A glutamine, in a loop that also carries a leucine and a proline, marks this site on a bacterial leucine-rich repeat domain-containing protein. Short strands, further loops and part of a helix surround it. The binder is an antibody Fv, numbered sequentially along each chain. All structures and binding effects here are computed predictions, not laboratory findings.

Target sequence: MTTSELSTENQSFSTQLPVQVYQRTAGATPGSDWQELDAGPGVLILPTGSEFRVRARNLDDETLPQLIEELTGIREIIALDIAECRNVTNEGIRFLKALPHLTELNLSSCSLTDSGLAELKPLNHLLRLNLSYCNRITNLGLQKIRDLRRLEYLDLQGCVKINRGGLVKVQRHGLVIHK

Starting antibody: VH: QVQLQQSGPGLVKPSGTLSLTCAVSGASITSRYYWSWVRQSPGRGLEWIGGIVNLRKTYYSPSLKSRVTMSVDQPKNQFSLHLTSVTAADTAVYYCARGRGSKMYWGQGTLVTVSS VL: DIQLTQSPSSLSVSVGDRVTITCRASQAIRYSLAWYQQKPGKAPKLLLYAASKLASGVPSRFSGSGSGTDFTLTISSLQPEDFATYYCQHFLLETFFGGGTKVEIK

Here is the predicted structure of the unmutated complex.
Amino acid sequence: MTTSELSTENQSFSTQLPVQVYQRTAGATPGSDWQELDAGPGVLILPTGSEFRVRARNLDDETLPQLIEELTGIREIIALDIAECRNVTNEGIRFLKALPHLTELNLSSCSLTDSGLAELKPLNHLLRLNLSYCNRITNLGLQKIRDLRRLEYLDLQGCVKINRGGLVKVQRHGLVIHK
Amino acid sequence: QVQLQQSGPGLVKPSGTLSLTCAVSGASITSRYYWSWVRQSPGRGLEWIGGIVNLRKTYYSPSLKSRVTMSVDQPKNQFSLHLTSVTAADTAVYYCARGRGSKMYWGQGTLVTVSS
Amino acid sequence: DIQLTQSPSSLSVSVGDRVTITCRASQAIRYSLAWYQQKPGKAPKLLLYAASKLASGVPSRFSGSGSGTDFTLTISSLQPEDFATYYCQHFLLETFFGGGTKVEIK
């Protein structure tokens, strides 16, 4: 038997950074559990038929753009978790537009402000966004992401400059806001 | 455990072709590994020759690219090295290796002497 | 093209000594660096990966540091079985090795 399907070529993901990669079956319900796959740095092989989440810690405005460049073009990497990267500011965040296919983004405890939130506007496929403990974003910042119309989950725990007045301007049917 | 067992002739004539095979046991050659060859000559350090990713994507050292090919024999669970037009400078211990992430694990090594 | 420069090229040391070996990359490689031990007639053996993580079965007297261009392998108290040659390696798709550091008995 000769078949064009003999090659079930996996993708490779090469990184200089100590990331953790998770997988799940492609097309899984948003919010579904992730299973550990592999860790960088190095050459990581990504199985076909799966989608992937990359978790990285201790990034800054120099290393986040480097990670984003390494991720660019790998459409099966749909989730990025850079929580607790306190040295990531608006300067690093502006590079996220290179990953427009992301459906999940965790920016918890990063050092972004309202202008950093504006940089998220091109991420039109986001379903889940975690901004918890981003204590420099305000009600005005929330307005900058209102047009993320696919969003189903928004975490704003610990965002001390966001109050009820800001929340009512972004509330809509189908969006769960955790505050 | 994944194990690598090397085989091939230890003596090759000048201008001939160096051919080595690495048999993989304990894992499929289709597993999520980077399969590579490295050599070590006396008085010189370690020199990467090349590697295979995803059965088809090969990367070769620029200095050897014109003379080297690597291949996979999937039914036999093996990968191979071919280096053409050899000279005495190609005398070295040749290692196959498997890589994943930033870790590399090595076969036992095969001394290949290029001599008339 | 990345070059890895190890120093020193050799060390004469005694059992119990603290040994420090350095590896400098010609450009930033972040955490993508491994260390290997090689004894005569044997294949290199993985000691450390991701700059500082111990490989399985490696004694805790071995440690590594660095996160950019400058990396260090340390043996806190040299044992008789630690006399060997040590290599640093950068492995991404292409692979680069340092020139080696021979640690020998004084």

Each round mutates the working design, the best so far, and is judged against it.

Does light-chain Y31R leave predicted binding intact? No, it impairs it. Tyr31, in CDR-L1, rests against the target's Pro18 and Pro41 and shares a backbone hydrogen bond with its Gln16. The variant cannot be placed reliably, but arginine is probably a poor substitute for a flat ring against prolines.

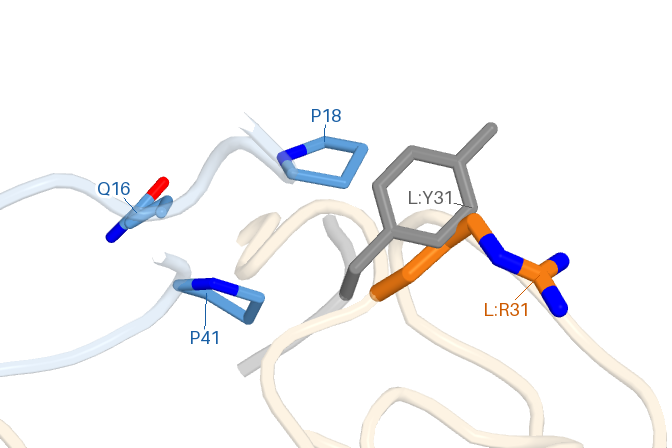
Light-chain Y31R overlaid on the earlier pose near target Gln16, Pro18 and Pro41, with the old side chain gray, the new one orange and the target's residues blue. In every panel, a dashed line is a polar contact in that particular model; the description keeps to bonds found in a majority of the models.

True or false: heavy-chain N54Q/light-chain L92F would boost predicted affinity? False; it goes down, and the pose becomes uncertain. Asn54, in CDR-H2, hydrogen-bonds to the backbone of target Asn10, while Leu92, in CDR-L3, lies against target Ser14, Thr15, Gln16 and Gly42. Both replacements are larger, and either could spoil the fit.

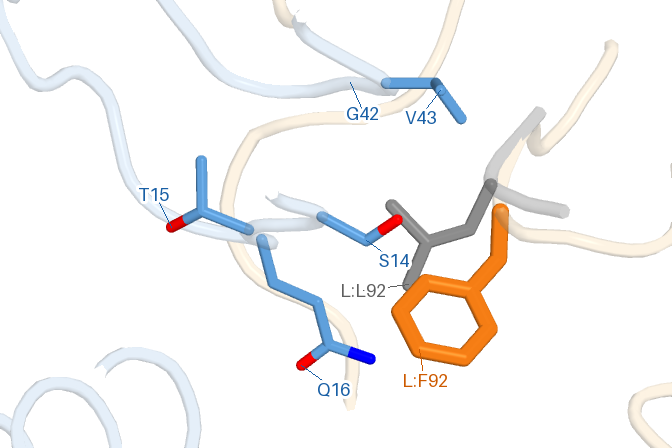
Light-chain L92F overlaid on the earlier pose near target Ser14, Gln16 and Gly42.

Does heavy-chain R32W impair modelled binding? Yes, and no dependable pose emerges. Arg32, in CDR-H1, lies along the target's Leu37, Ile45 and Pro47. That greasy patch might seem to suit tryptophan, but a rigid ring may not fit where a slender, flexible side chain does.

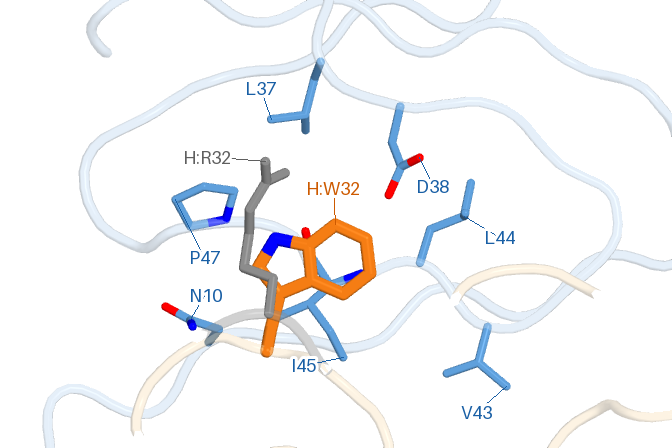
Heavy-chain R32W overlaid on the earlier pose near target Leu37, Ile45 and Pro47.

Is predicted binding preserved with light-chain L92G? No, it weakens, and the antibody's placement is unclear. Glycine has no side chain to fill the space beside target Ser14 to Gln16, and it may also loosen the loop.

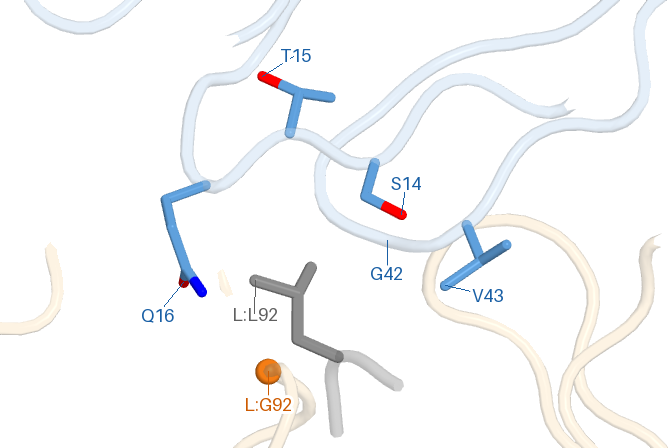
Light-chain L92G beside target Ser14, Thr15 and Gln16.

True or false: heavy-chain G101T would raise computed affinity? False; it falls. Gly101, in CDR-H3, forms a backbone-to-backbone hydrogen bond with Val43 on a target strand. The variant has no trustworthy pose, but such a close approach plausibly leaves no room for a branched side chain.

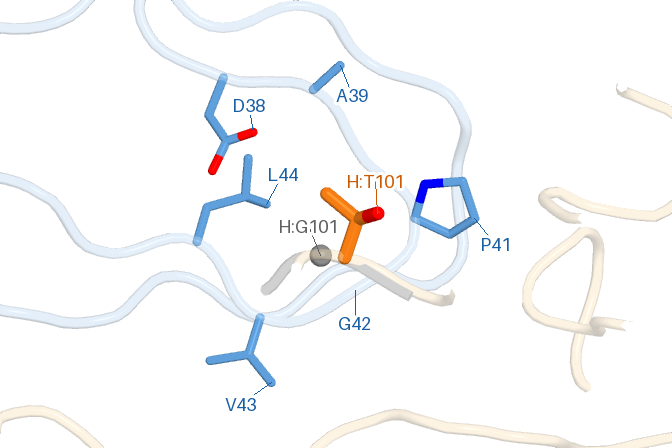
Heavy-chain G101T beside target Pro41, Gly42 and Val43.

Is heavy-chain G101L predicted to impair binding? Yes, and again the model cannot settle on a pose. Hydrophobic leucine fails like polar threonine, suggesting that the approach to target Val43 depends on glycine's small size or backbone freedom.

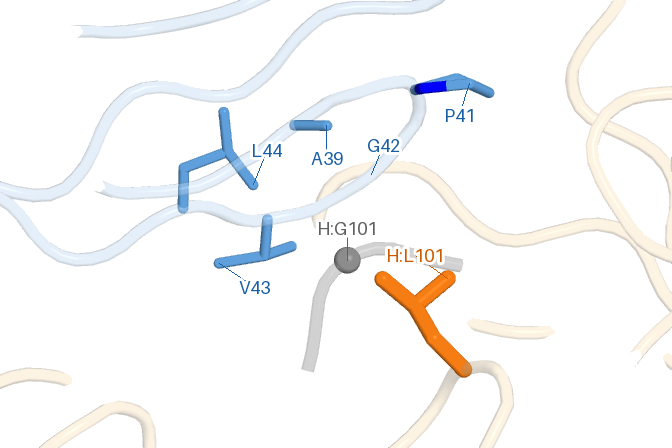
Heavy-chain G101L overlaid on the earlier pose near target Val43 and Leu44.

Does heavy-chain G101R/light-chain S32N leave modelled binding intact? No, it impairs it, leaving the pose in doubt. Ser32, in CDR-L1, touches target Gln16, and asparagine could crowd that contact. Losing heavy-chain Gly101 may be explanation enough, though the two effects cannot be separated.

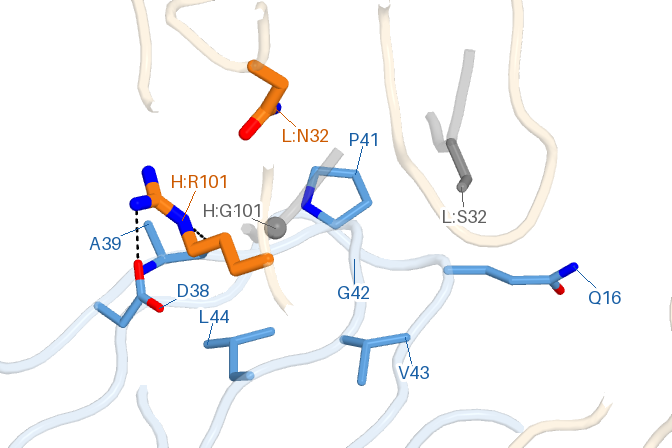
Heavy-chain G101R/light-chain S32N with target Gln16, Asp38 and Val43.

True or false: heavy-chain R32L would strengthen predicted binding? False; it weakens, with no reliable pose. Leucine matches the greasiness of target Leu37 and Ile45, yet fails as tryptophan does. Arginine's reach or its charged tip probably matters.

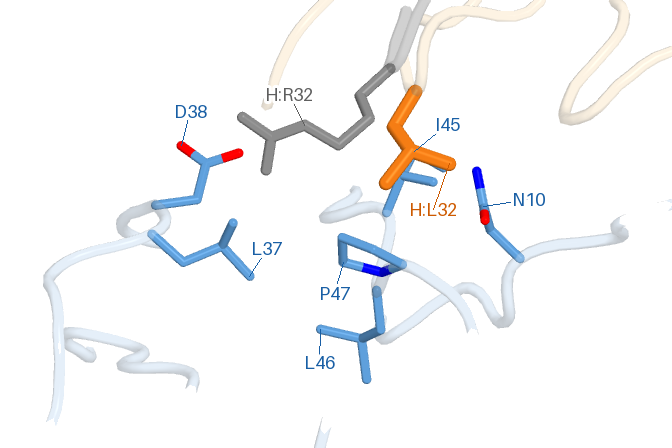
Heavy-chain R32L overlaid on the earlier pose near target Leu37, Asp38 and Ile45.

Does heavy-chain R32P/R100K impair computed binding? Yes, and the complex cannot be modelled with confidence. Proline removes Arg32's long side chain and constrains its loop. Arg100, in CDR-H3, forms a salt bridge with target Asp38, and lysine keeps the charge but not the forked tip. Neither mutation can be blamed alone.

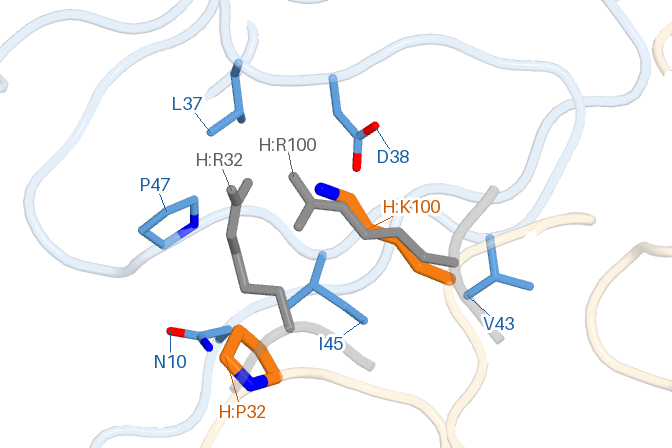
Heavy-chain R32P/R100K overlaid on the earlier pose near target Leu37, Asp38 and Ile45.

Does light-chain L93H leave predicted binding intact? Yes, and it improves it. Leu93, in CDR-L3, sits against target Val43, whereas histidine only grazes target Ser12, Ser14 and Val43. Such faint contacts do not explain the gain. The mutation joins the working design.

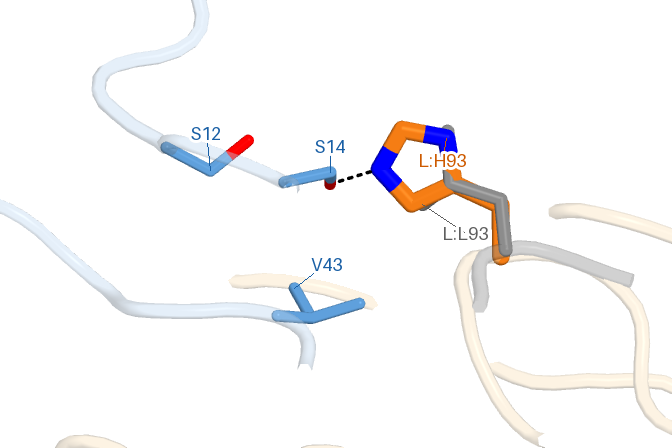
Light-chain L93H beside target Ser12, Ser14 and Val43.

True or false: heavy-chain R56Y would boost modelled affinity? False; it drops sharply, and no convincing pose remains. Arg56, in CDR-H2, merely brushes target Ser7, so lost contacts hardly account for this. A bulky ring may be awkward at this edge of the interface.

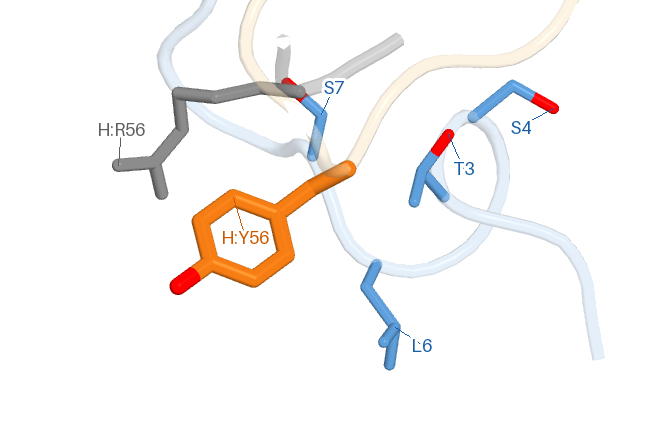
Heavy-chain R56Y overlaid on the earlier pose near target Leu6 and Ser7.

Does heavy-chain R56S impair predicted binding? No; it stays about level. The pose shifts, and serine skims target Thr8 instead of Ser7. Arginine seems dispensable here, which points to tyrosine itself as the previous round's problem. The working design keeps Arg56.

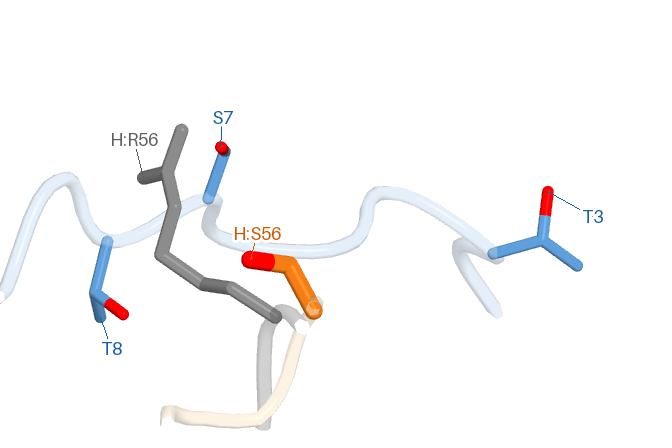
Heavy-chain R56S beside target Ser7 and Thr8.

Is computed binding preserved with light-chain R30Y? Yes, and it improves greatly. Arg30, in CDR-L1, lies against target Gln16 and Leu17 and hydrogen-bonds to target Gln66. Tyrosine gives up that bond but keeps the loop contacts and settles against the target helix at Thr63 and Gln66. A broad ring spanning loop and helix is apparently worth more than the hydrogen bond. Tyr30 is carried forward.

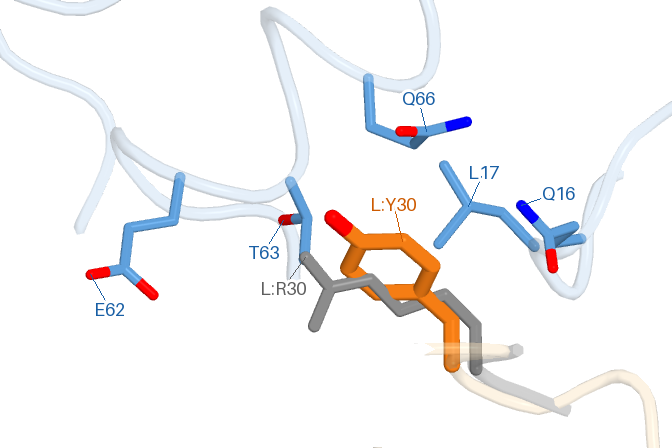
Light-chain R30Y among target Gln16, Leu17, Thr63 and Gln66.

True or false: heavy-chain G99A/light-chain H93Y would increase predicted affinity? True, it goes up. His93 now only grazes target Val43. Tyrosine presses against the target's Phe13, Ser14 and Val43 and hydrogen-bonds to its Ser12 and Phe13 backbone. Heavy-chain position 99, in CDR-H3, makes no lasting target contact before or after. Tyrosine is the likelier contributor, but alanine could stiffen its loop, and neither is tested alone. Both enter the working design.

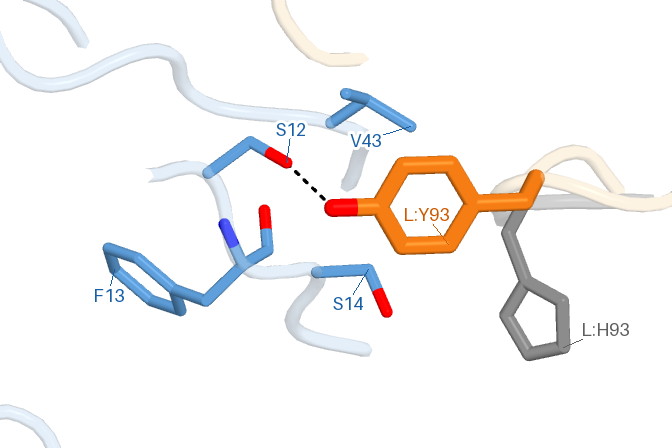
Light-chain H93Y beside target Ser12, Phe13, Ser14 and Val43.

Does light-chain Y31N impair modelled binding? Yes, severely, and the pose is no longer reliable. In the working design, Tyr31 covers target Leu17 and Pro18 and retains its backbone bond to Gln16. Asparagine could in principle make that bond, as could arginine, so the ring is probably what both lack.

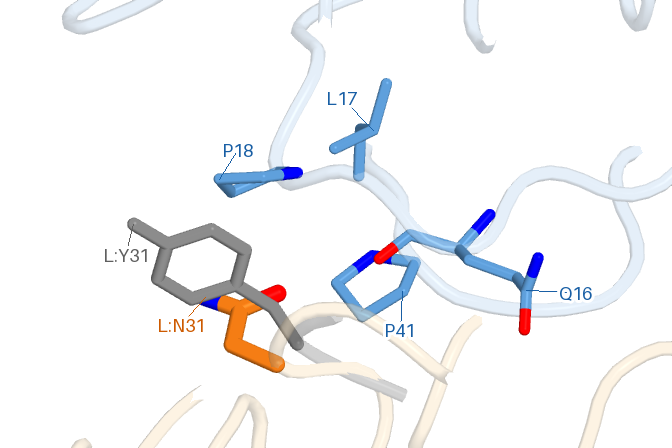
Light-chain Y31N overlaid on the earlier pose near target Gln16, Leu17 and Pro18.

Does heavy-chain S28H/R56N leave predicted binding intact? Yes, essentially untouched. Position 28, in CDR-H1, has no steady target contact with either residue. Arg56 by now forms a salt bridge with target Glu9, which asparagine loses, while light-chain Leu92 gains contact with target Gly42. The bridge may be worth little, or its loss may be offset. Neither mutation is kept.

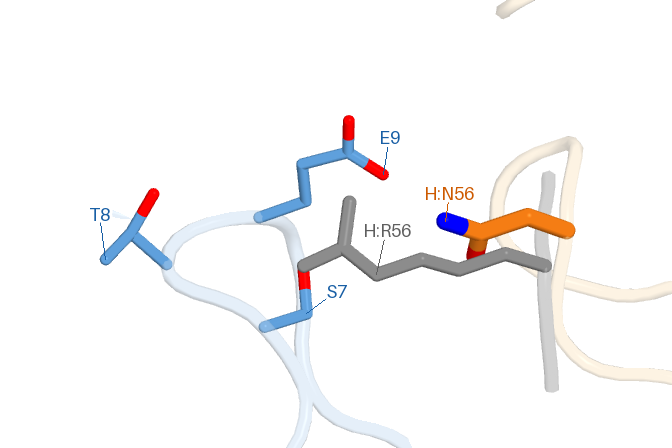
Heavy-chain R56N near target Ser7, Thr8 and Glu9.

True or false: light-chain S32T would boost computed affinity? False; it declines. Threonine keeps serine's contact with target Gln16 and also reaches target Pro41. Elsewhere, light-chain Leu92 picks up target Gly42, but light-chain His90 loses touch with Gln16. The extra methyl group may disturb the fit around that glutamine, so Ser32 stays.

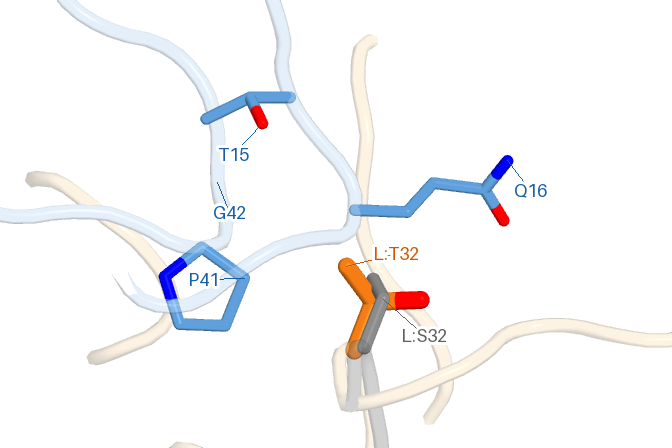
Light-chain S32T beside target Gln16 and Pro41.

The best design overall carries heavy-chain G99A and light-chain R30Y/L93Y. It is predicted to bind far better than the starting antibody, with a confidently modelled interface.

Final antibody: VH: QVQLQQSGPGLVKPSGTLSLTCAVSGASITSRYYWSWVRQSPGRGLEWIGGIVNLRKTYYSPSLKSRVTMSVDQPKNQFSLHLTSVTAADTAVYYCARARGSKMYWGQGTLVTVSS VL: DIQLTQSPSSLSVSVGDRVTITCRASQAIYYSLAWYQQKPGKAPKLLLYAASKLASGVPSRFSGSGSGTDFTLTISSLQPEDFATYYCQHFLYETFFGGGTKVEIK

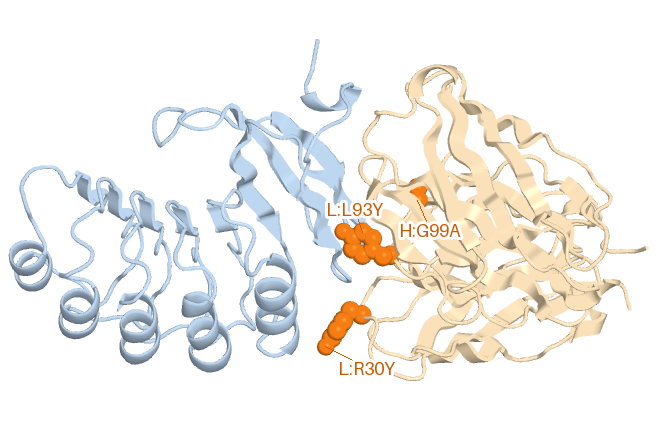
The final complex, with the target pale blue, the antibody pale orange and side chains that differ from the start as orange spheres.

The predictions favor a light chain that surrounds the target's Gln16 loop with fitted rings and small neighbors. Tyr30 spans from that loop to target Glu62, Thr63 and Gln66, Tyr31 covers target Leu17 and Pro18, and Tyr93 brings both packing and hydrogen bonds to the target's Ser12 to Ser14 strand. Serine at light-chain 32 and leucine at 92 complete the fit around Gln16.

On the heavy chain, they favor arginine at 32, which in the final model lies along target Leu37, Ile45 and Pro47, hydrogen-bonds to the Ile45 backbone and joins Arg100 in salt-bridging target Asp38. Glycine suits position 101, where it and Ser102 make backbone bonds to target Val43 and Pro41, respectively. Asn54 holds the backbone of target Asn10, though neither it nor Arg100 is varied alone.

The predictions disfavor replacing heavy-chain Arg32 with a hydrophobic residue, adding a side chain at heavy-chain 101, removing the ring at light-chain 31, enlarging light-chain Ser32 or stripping light-chain 92 to glycine. Heavy-chain 56 appears to tolerate small polar residues, but tyrosine is best avoided there.